Editing a nanobody against the ATP synthase epsilon chain

An aspartate sat among the isoleucines and leucines on the strands of the ATP synthase epsilon chain, a negative charge beside a hydrophobic patch. This surface was the target for a nanobody of 117 residues. Every structure, and every judgment that an edit strengthened, weakened or preserved binding, came from computation rather than measurement.

Target sequence: MKKSFKLEIVTPIKTFSFDNVTYAKCPGVNGYFGIMKNHTNSIINLTDGIISVKTDKDEIKFSCSYGIADINSDSSDDIEDKVLLLVENAQELEK

Starting nanobody: QLQLVESGGGLVQAGGSLRLSCTASGSTKIMGWFRQGPGKEREFVAVIRISGGITYYVDSVKGRFTISRDNAKNTLYLQMNSLKSEDTAVYYCAAIPSGSSTSEFYWGKGTRVTVSS

Predicted structure:
Amino acid sequence: MKKSFKLEIVTPIKTFSFDNVTYAKCPGVNGYFGIMKNHTNSIINLTDGIISVKTDKDEIKFSCSYGIADINSDSSDDIEDKVLLLVENAQELEK
Amino acid sequence: QLQLVESGGGLVQAGGSLRLSCTASGSTKIMGWFRQGPGKEREFVAVIRISGGITYYVDSVKGRFTISRDNAKNTLYLQMNSLKSEDTAVYYCAAIPSGSSTSEFYWGKGTRVTVSS
């Protein structure tokens, strides 16, 4: 069983997709929080801050605006767990 | 392919109210309203997660706008009260379909809202 999950950052203009995410750190309204494989189904309010996306090879960071995190463990037998980060704006940061 | 049909836009005086409607042709997991004002980028106004009914609003509309959904009619609503001139925009219904492998907003054609002073 994979220790990874799919994560997408969705803005009105563009979607950033990552297939092999092992950990994501997100700016919640009550403080930063982490997302790992098999996280409980949740919707969490995001605030302005930095999204960190850790894959098996790399860590990519985005500045982001206020939005929501939709953490949805499989509601369909054929689909892996998926995390959607819906934000008004996101910009990839240089390492 | 998901289709979205908006209605309810128009001309209204500041302080007035409008209700926008959007009917989706298929199953959705997230629906929302976006807007694009003159010379501006398209921005979030309000979104709703269909499962559980959790809502999010941009700060500039909190307390004035209400997003809601009639599940039986597969119809999304935006009740806009206390309208201001800065609310003038083309309002787009947007949705993310259920069950797709890559999430992306599908967009309606938009409905124009003009708030006159």

Residues are numbered sequentially along each chain, not by an antibody scheme. At the start, the binder's Arg49 formed a salt bridge with that aspartate, target Asp70. Framework residue Phe44 lay against target Leu86, Val87 and Glu88, while the third binding loop, CDR3, reached target Glu8 and Val10. Each design was made from the best so far, called the parent sequence.

The first design put methionine in place of Tyr56, tyrosine in place of Ser103 and asparagine in place of Glu104, and it scored below the parent sequence. Tyr56, just beyond CDR2, had rested on target Gly67 and Ile68, and Ser103 in CDR3 had hydrogen-bonded to target Glu8 and Lys82. A bulky ring may not have fitted the serine's place, but the variant could not be positioned reliably.

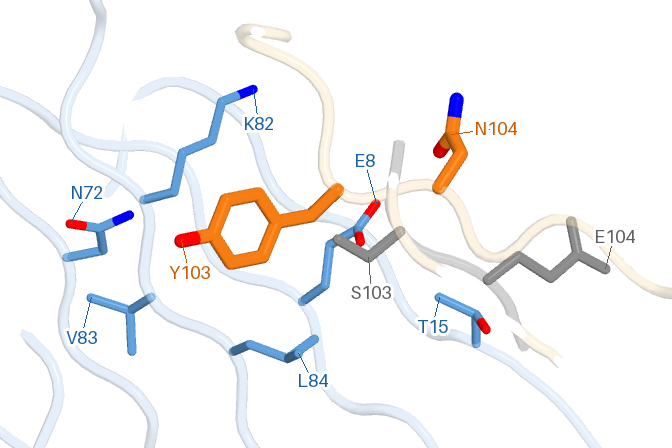
Tyrosine in place of Ser103 and asparagine in place of Glu104 near target Glu8, Thr15 and Lys82, with old side chains gray, new ones orange and target residues blue. Each close-up shows one of several predicted models, with close polar atoms joined by dashes; a bond that most other predictions lack is treated as absent in the text.

Asparagine in place of Arg49, with histidine in place of Thr102, was expected to hurt. Arg49 in CDR2 had touched target Ile43 as well as pairing with Asp70, and a short, neutral asparagine could probably not do both jobs. No dependable model of the complex emerged.

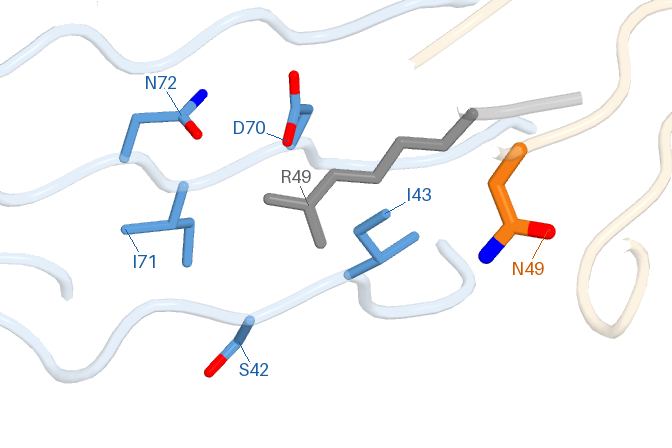
Asparagine in place of Arg49, with target Ile43, Asp70 and Asn72.

Serine in place of Lys29, isoleucine in place of Thr102 and threonine in place of Glu104 left predicted binding about the same. The serine removed a CDR1 positive charge from beside target Lys82 but made no lasting contact. Ile102 settled against target Thr15, and position 104 stayed peripheral. These changes were either minor or offsetting, and the parent sequence was kept.

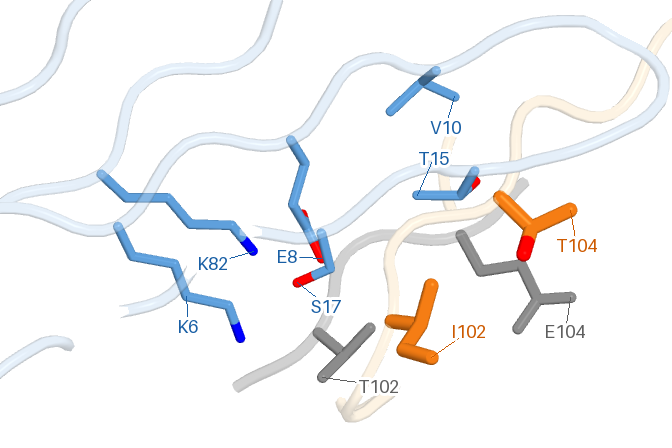
Isoleucine in place of Thr102 and threonine in place of Glu104, with target Glu8, Val10 and Thr15.

With arginine in place of Thr102 and tryptophan in place of Phe105, the next design was expected to be a much stronger binder. Where threonine had only grazed the target, Arg102 lay along target Thr15 and hydrogen-bonded to its backbone. Trp105 kept the contact with target Val10 using a larger ring, and nearby binder Trp107 gained a hydrogen bond to the backbone of target Pro12. Either edit, or both, may have seated CDR3 better, and both entered the parent sequence.

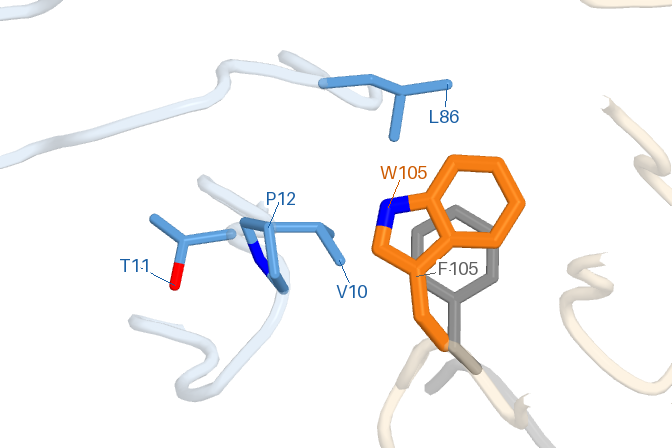
Tryptophan in place of Phe105, with target Val10, Pro12 and Leu86.

Valine in place of Arg49, valine in place of Ile54 and histidine in place of Ser103 were strongly disfavored by the calculation. Valine could not form the salt bridge to target Asp70, and histidine replaced the hydroxyl that had bonded to target Glu8. Losing two polar anchors was a plausible cause, although the variant's placement was too uncertain to show its contacts.

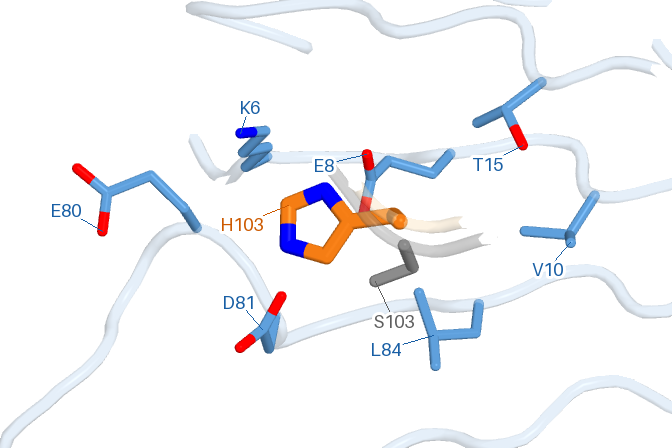
Histidine in place of Ser103, laid onto the earlier design's pose, with target Glu8, Thr15 and Leu84.

A design with phenylalanine in place of Tyr56, lysine in place of Ser103 and valine in place of Trp105 scored far below the parent sequence. It had no trustworthy bound arrangement. Lysine might seem a natural partner for target Glu8, but serine had already bonded there at close range, through both side chain and backbone. Crowding at that spot, or the loss of the ring over target Val10, may have been responsible.

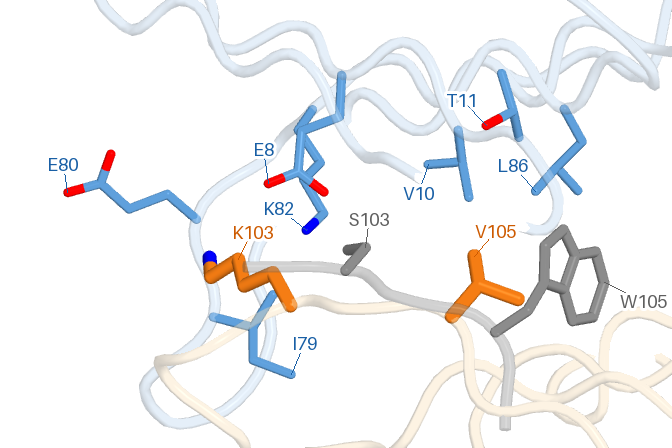
Lysine in place of Ser103 and valine in place of Trp105, with target Glu8, Val10 and Leu86.

Asparagine in place of Ser100 and alanine in place of Trp105 were expected to hurt greatly. Position 100 had no steady partner before or after, so suspicion fell on Ala105, which scarcely reached target Val10. Binder Ile30 and Phe44 also lost contact with target Leu86, suggesting that the large ring had supported packing beyond its own position.

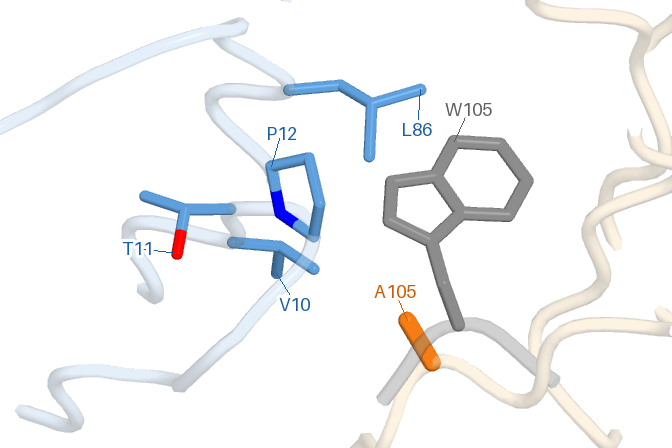
Alanine in place of Trp105, with target Val10, Pro12 and Leu86.

Methionine in place of Arg49 and asparagine in place of Ser101 gave a design expected to be a much weaker binder. Methionine offered a long hydrophobic chain for target Ile43 but no charge for Asp70, which hinted that length alone was insufficient. However, Ser101 had made a backbone hydrogen bond to target Lys6, and without a reliable structure its replacement could not be ruled out as a cause.

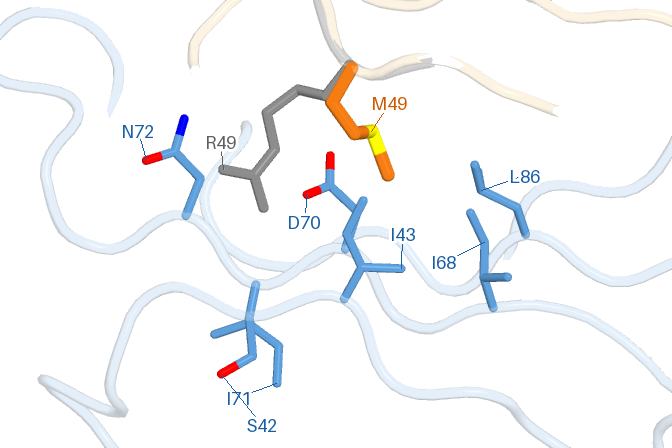
Methionine in place of Arg49, laid onto the earlier design's pose, with target Ile43 and Asp70.

Lysine in place of Ser51, arginine in place of Glu104 and phenylalanine in place of Trp105 were disfavored by the calculation. Lys51 reached target Asp74 and hydrogen-bonded to Ser76, Arg104 remained marginal, and Phe105 touched target Val10 and Leu86. Binder Phe44 lost its contact with target Glu88, but the contacts as a whole did not readily explain the decline.

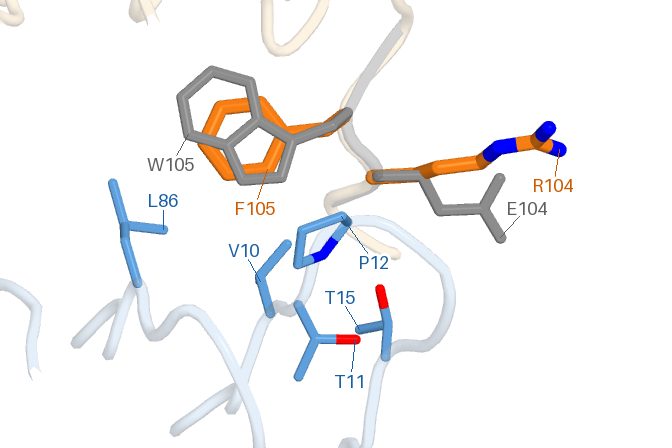
Phenylalanine in place of Trp105 and arginine in place of Glu104, with target Val10, Thr15 and Leu86.

The next design carried arginine in place of Lys29, arginine in place of Ser51 and glutamine in place of Glu104, and it scored above the parent sequence. Lys29 had merely brushed target Leu84. Arg29 lay against it, formed salt bridges with target Asp70 and Glu80, and hydrogen-bonded to the backbone of Glu80 and Lys82. The charge was unchanged, but arginine's broad guanidinium group can engage several acceptors at once. Arg51 and Gln104 made only glancing contacts, so Arg29 was the likeliest contributor, though it was not tested alone. All three were carried forward.

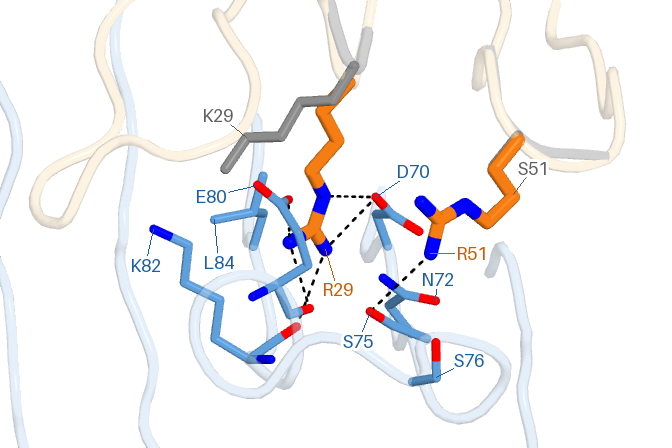
Arginine in place of both Lys29 and Ser51, with target Asp70, Ser75, Glu80 and Lys82.

Phenylalanine in place of Arg29, alanine in place of Val47 and arginine in place of Gly99 were expected to weaken binding greatly. Phe29 touched target Asp70 and Leu84 but could not reproduce arginine's polar bonds. Ala47 fell short of target Ile68, which valine had reached, and Arg99 exchanged a backbone hydrogen bond to target Glu80 for contact with Ile79. Each edit gave something up, so all may have contributed.

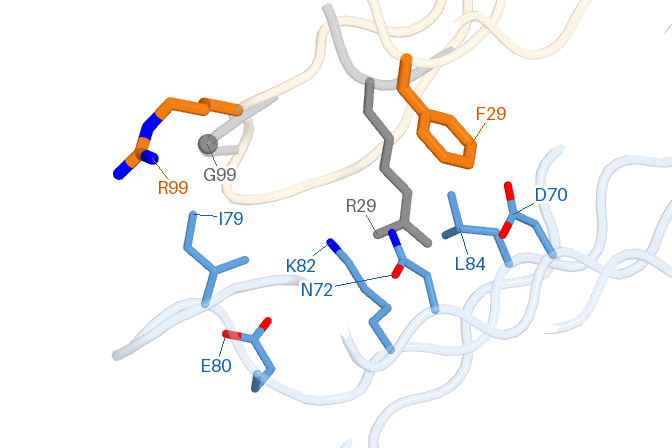
Phenylalanine in place of Arg29 and arginine in place of Gly99, with target Asp70, Ile79, Glu80 and Leu84.

Tryptophan in place of Ile54, arginine in place of Pro97 and valine in place of Ser100 were favored by the calculation, and this design became the parent sequence. Trp54 rested on target Ile43 as isoleucine had, Val100 kept the backbone hydrogen bond to target Lys82, and position 97 still had no lasting partner. The unchanged contacts left the gain unexplained, though broader coverage of Ile43 or altered CDR3 flexibility was possible.

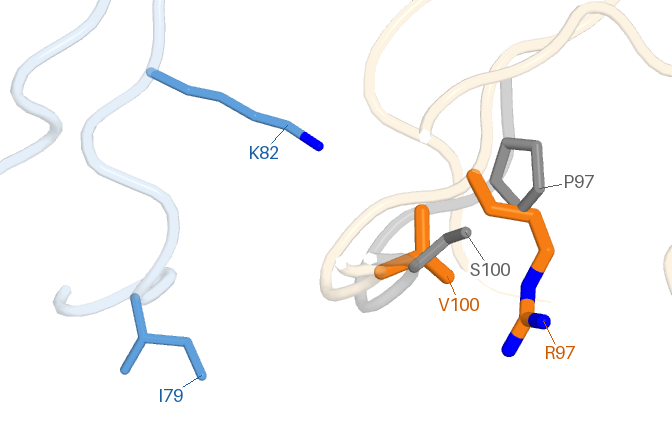
Valine in place of Ser100 and arginine in place of Pro97, with target Ile79 and Lys82.

With tryptophan in place of both Ile96 and Ser101, the design scored far below the parent sequence. Ile96, at the base of CDR3, had fitted against target Leu84 and Leu86. Trp96 left Leu86 and spread toward target Glu8, Val10 and Thr15, while Trp101 found no stable contact. Binder Arg102 lost its hold on target Thr15, and binder Val47 parted from target Ile68, suggesting that the added bulk displaced useful interactions.

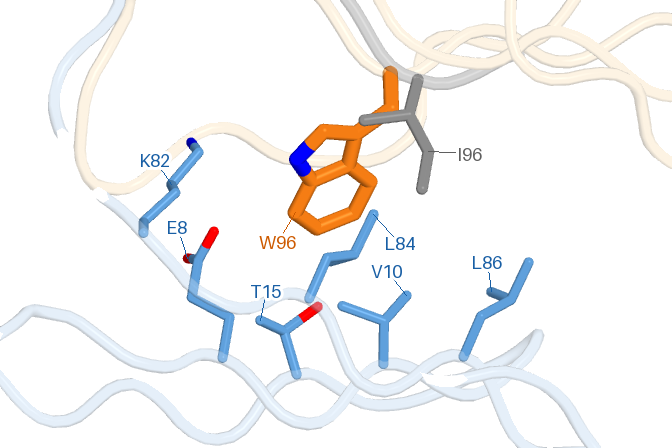
Tryptophan in place of Ile96, with target Val10, Thr15, Leu84 and Leu86.

A design with asparagine in place of Val47, threonine in place of Ser101 and aspartate in place of Arg102 was expected to be a weaker binder. Asp102 gained a salt bridge to target Lys6, but gave up the contacts with Thr15 and brought a negative charge close to Glu8. Polar Asn47 hardly met target Ile68, and binder Phe44 lost target Leu86 and Val87. These costs apparently outweighed the new contacts of Thr101 with target Lys6 and Ile79.

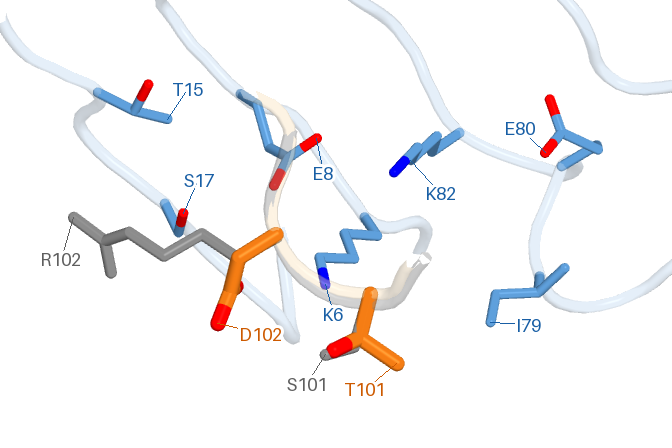
Aspartate in place of Arg102 and threonine in place of Ser101, with target Lys6, Glu8, Thr15 and Ile79.

Leucine in place of Ile30, glycine in place of Tyr56 and alanine in place of Trp105 were heavily disfavored by the calculation. Tyr56 had covered target Asn45, Tyr66 and Ile68, while Ile30 and Trp105 had both pressed against target Leu86. Glycine and alanine made only faint contacts, and Leu30 moved to target Asp70. The nanobody shifted, and its Arg29 lost the salt bridge to Asp70. Removing two aromatic rings probably left too little surface to hold the orientation.

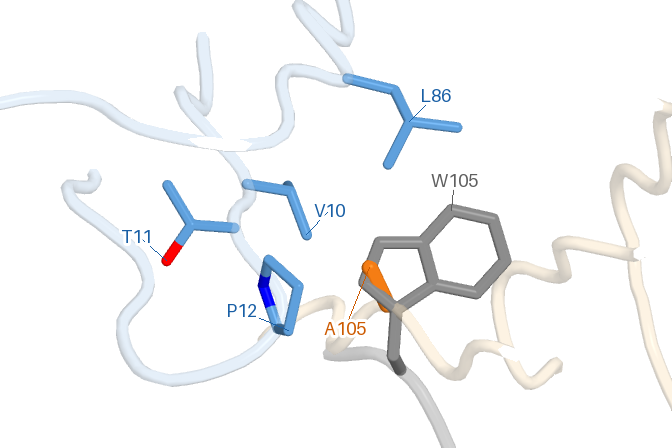
Alanine in place of Trp105, with target Val10, Thr11, Pro12 and Leu86.

Phenylalanine in place of Arg29, glutamine in place of Arg51 and phenylalanine in place of Tyr56 were expected to hurt. Phe29 still touched target Leu84 but lacked the bonds to Asp70 and the Lys82 backbone. Gln51 made no steady contact, and Phe56 kept target Asn45 and Ile68 while losing Tyr66. As before, packing alone seemed a poor substitute for arginine at position 29, although the other edits may have shared the cost.

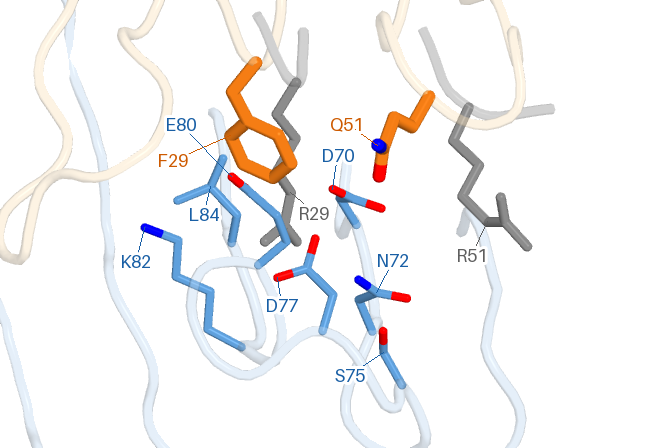
Phenylalanine in place of Arg29 and glutamine in place of Arg51, with target Asp70, Ser75, Lys82 and Leu84.

The best design overall was the twelfth, which differed from the start by Arg29, Arg51, Trp54, Arg97, Val100, Arg102, Gln104 and Trp105. It was expected to be a much stronger binder than the starting nanobody, and its interface was predicted with moderate confidence.

Final nanobody: QLQLVESGGGLVQAGGSLRLSCTASGSTRIMGWFRQGPGKEREFVAVIRIRGGWTYYVDSVKGRFTISRDNAKNTLYLQMNSLKSEDTAVYYCAAIRSGVSRSQWYWGKGTRVTVSS

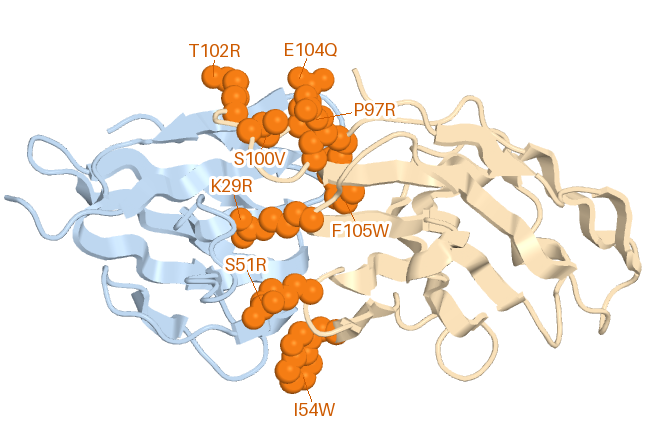
The whole final complex, with the target pale blue, the binder pale orange and the side chains that differ from the start as orange spheres.

Taken together, the predictions favored a binder that covered the target's hydrophobic strands while satisfying the polar groups among them. Because edits came in groups, the preference at each position remained an inference. Arginines at binder positions 29 and 49 paired with target Asp70, a small serine at 103 bonded to target Glu8, and arginine at 102 held the backbone of target Thr15. Packing came from aromatic side chains, with Trp105 and Phe44 near target Leu86, Tyr56 on target Ile68 and Trp54 on target Ile43. Medium-sized aliphatic residues at binder positions 30, 47 and 96 completed that surface.

The predictions disfavored designs that removed either arginine from target Asp70, placed an acid at binder position 102 beside target Glu8, enlarged binder positions 96 or 103, or cut back the hydrophobic side chains at 47, 56 or 105. New contacts brought no predicted benefit when they came at the expense of these interactions.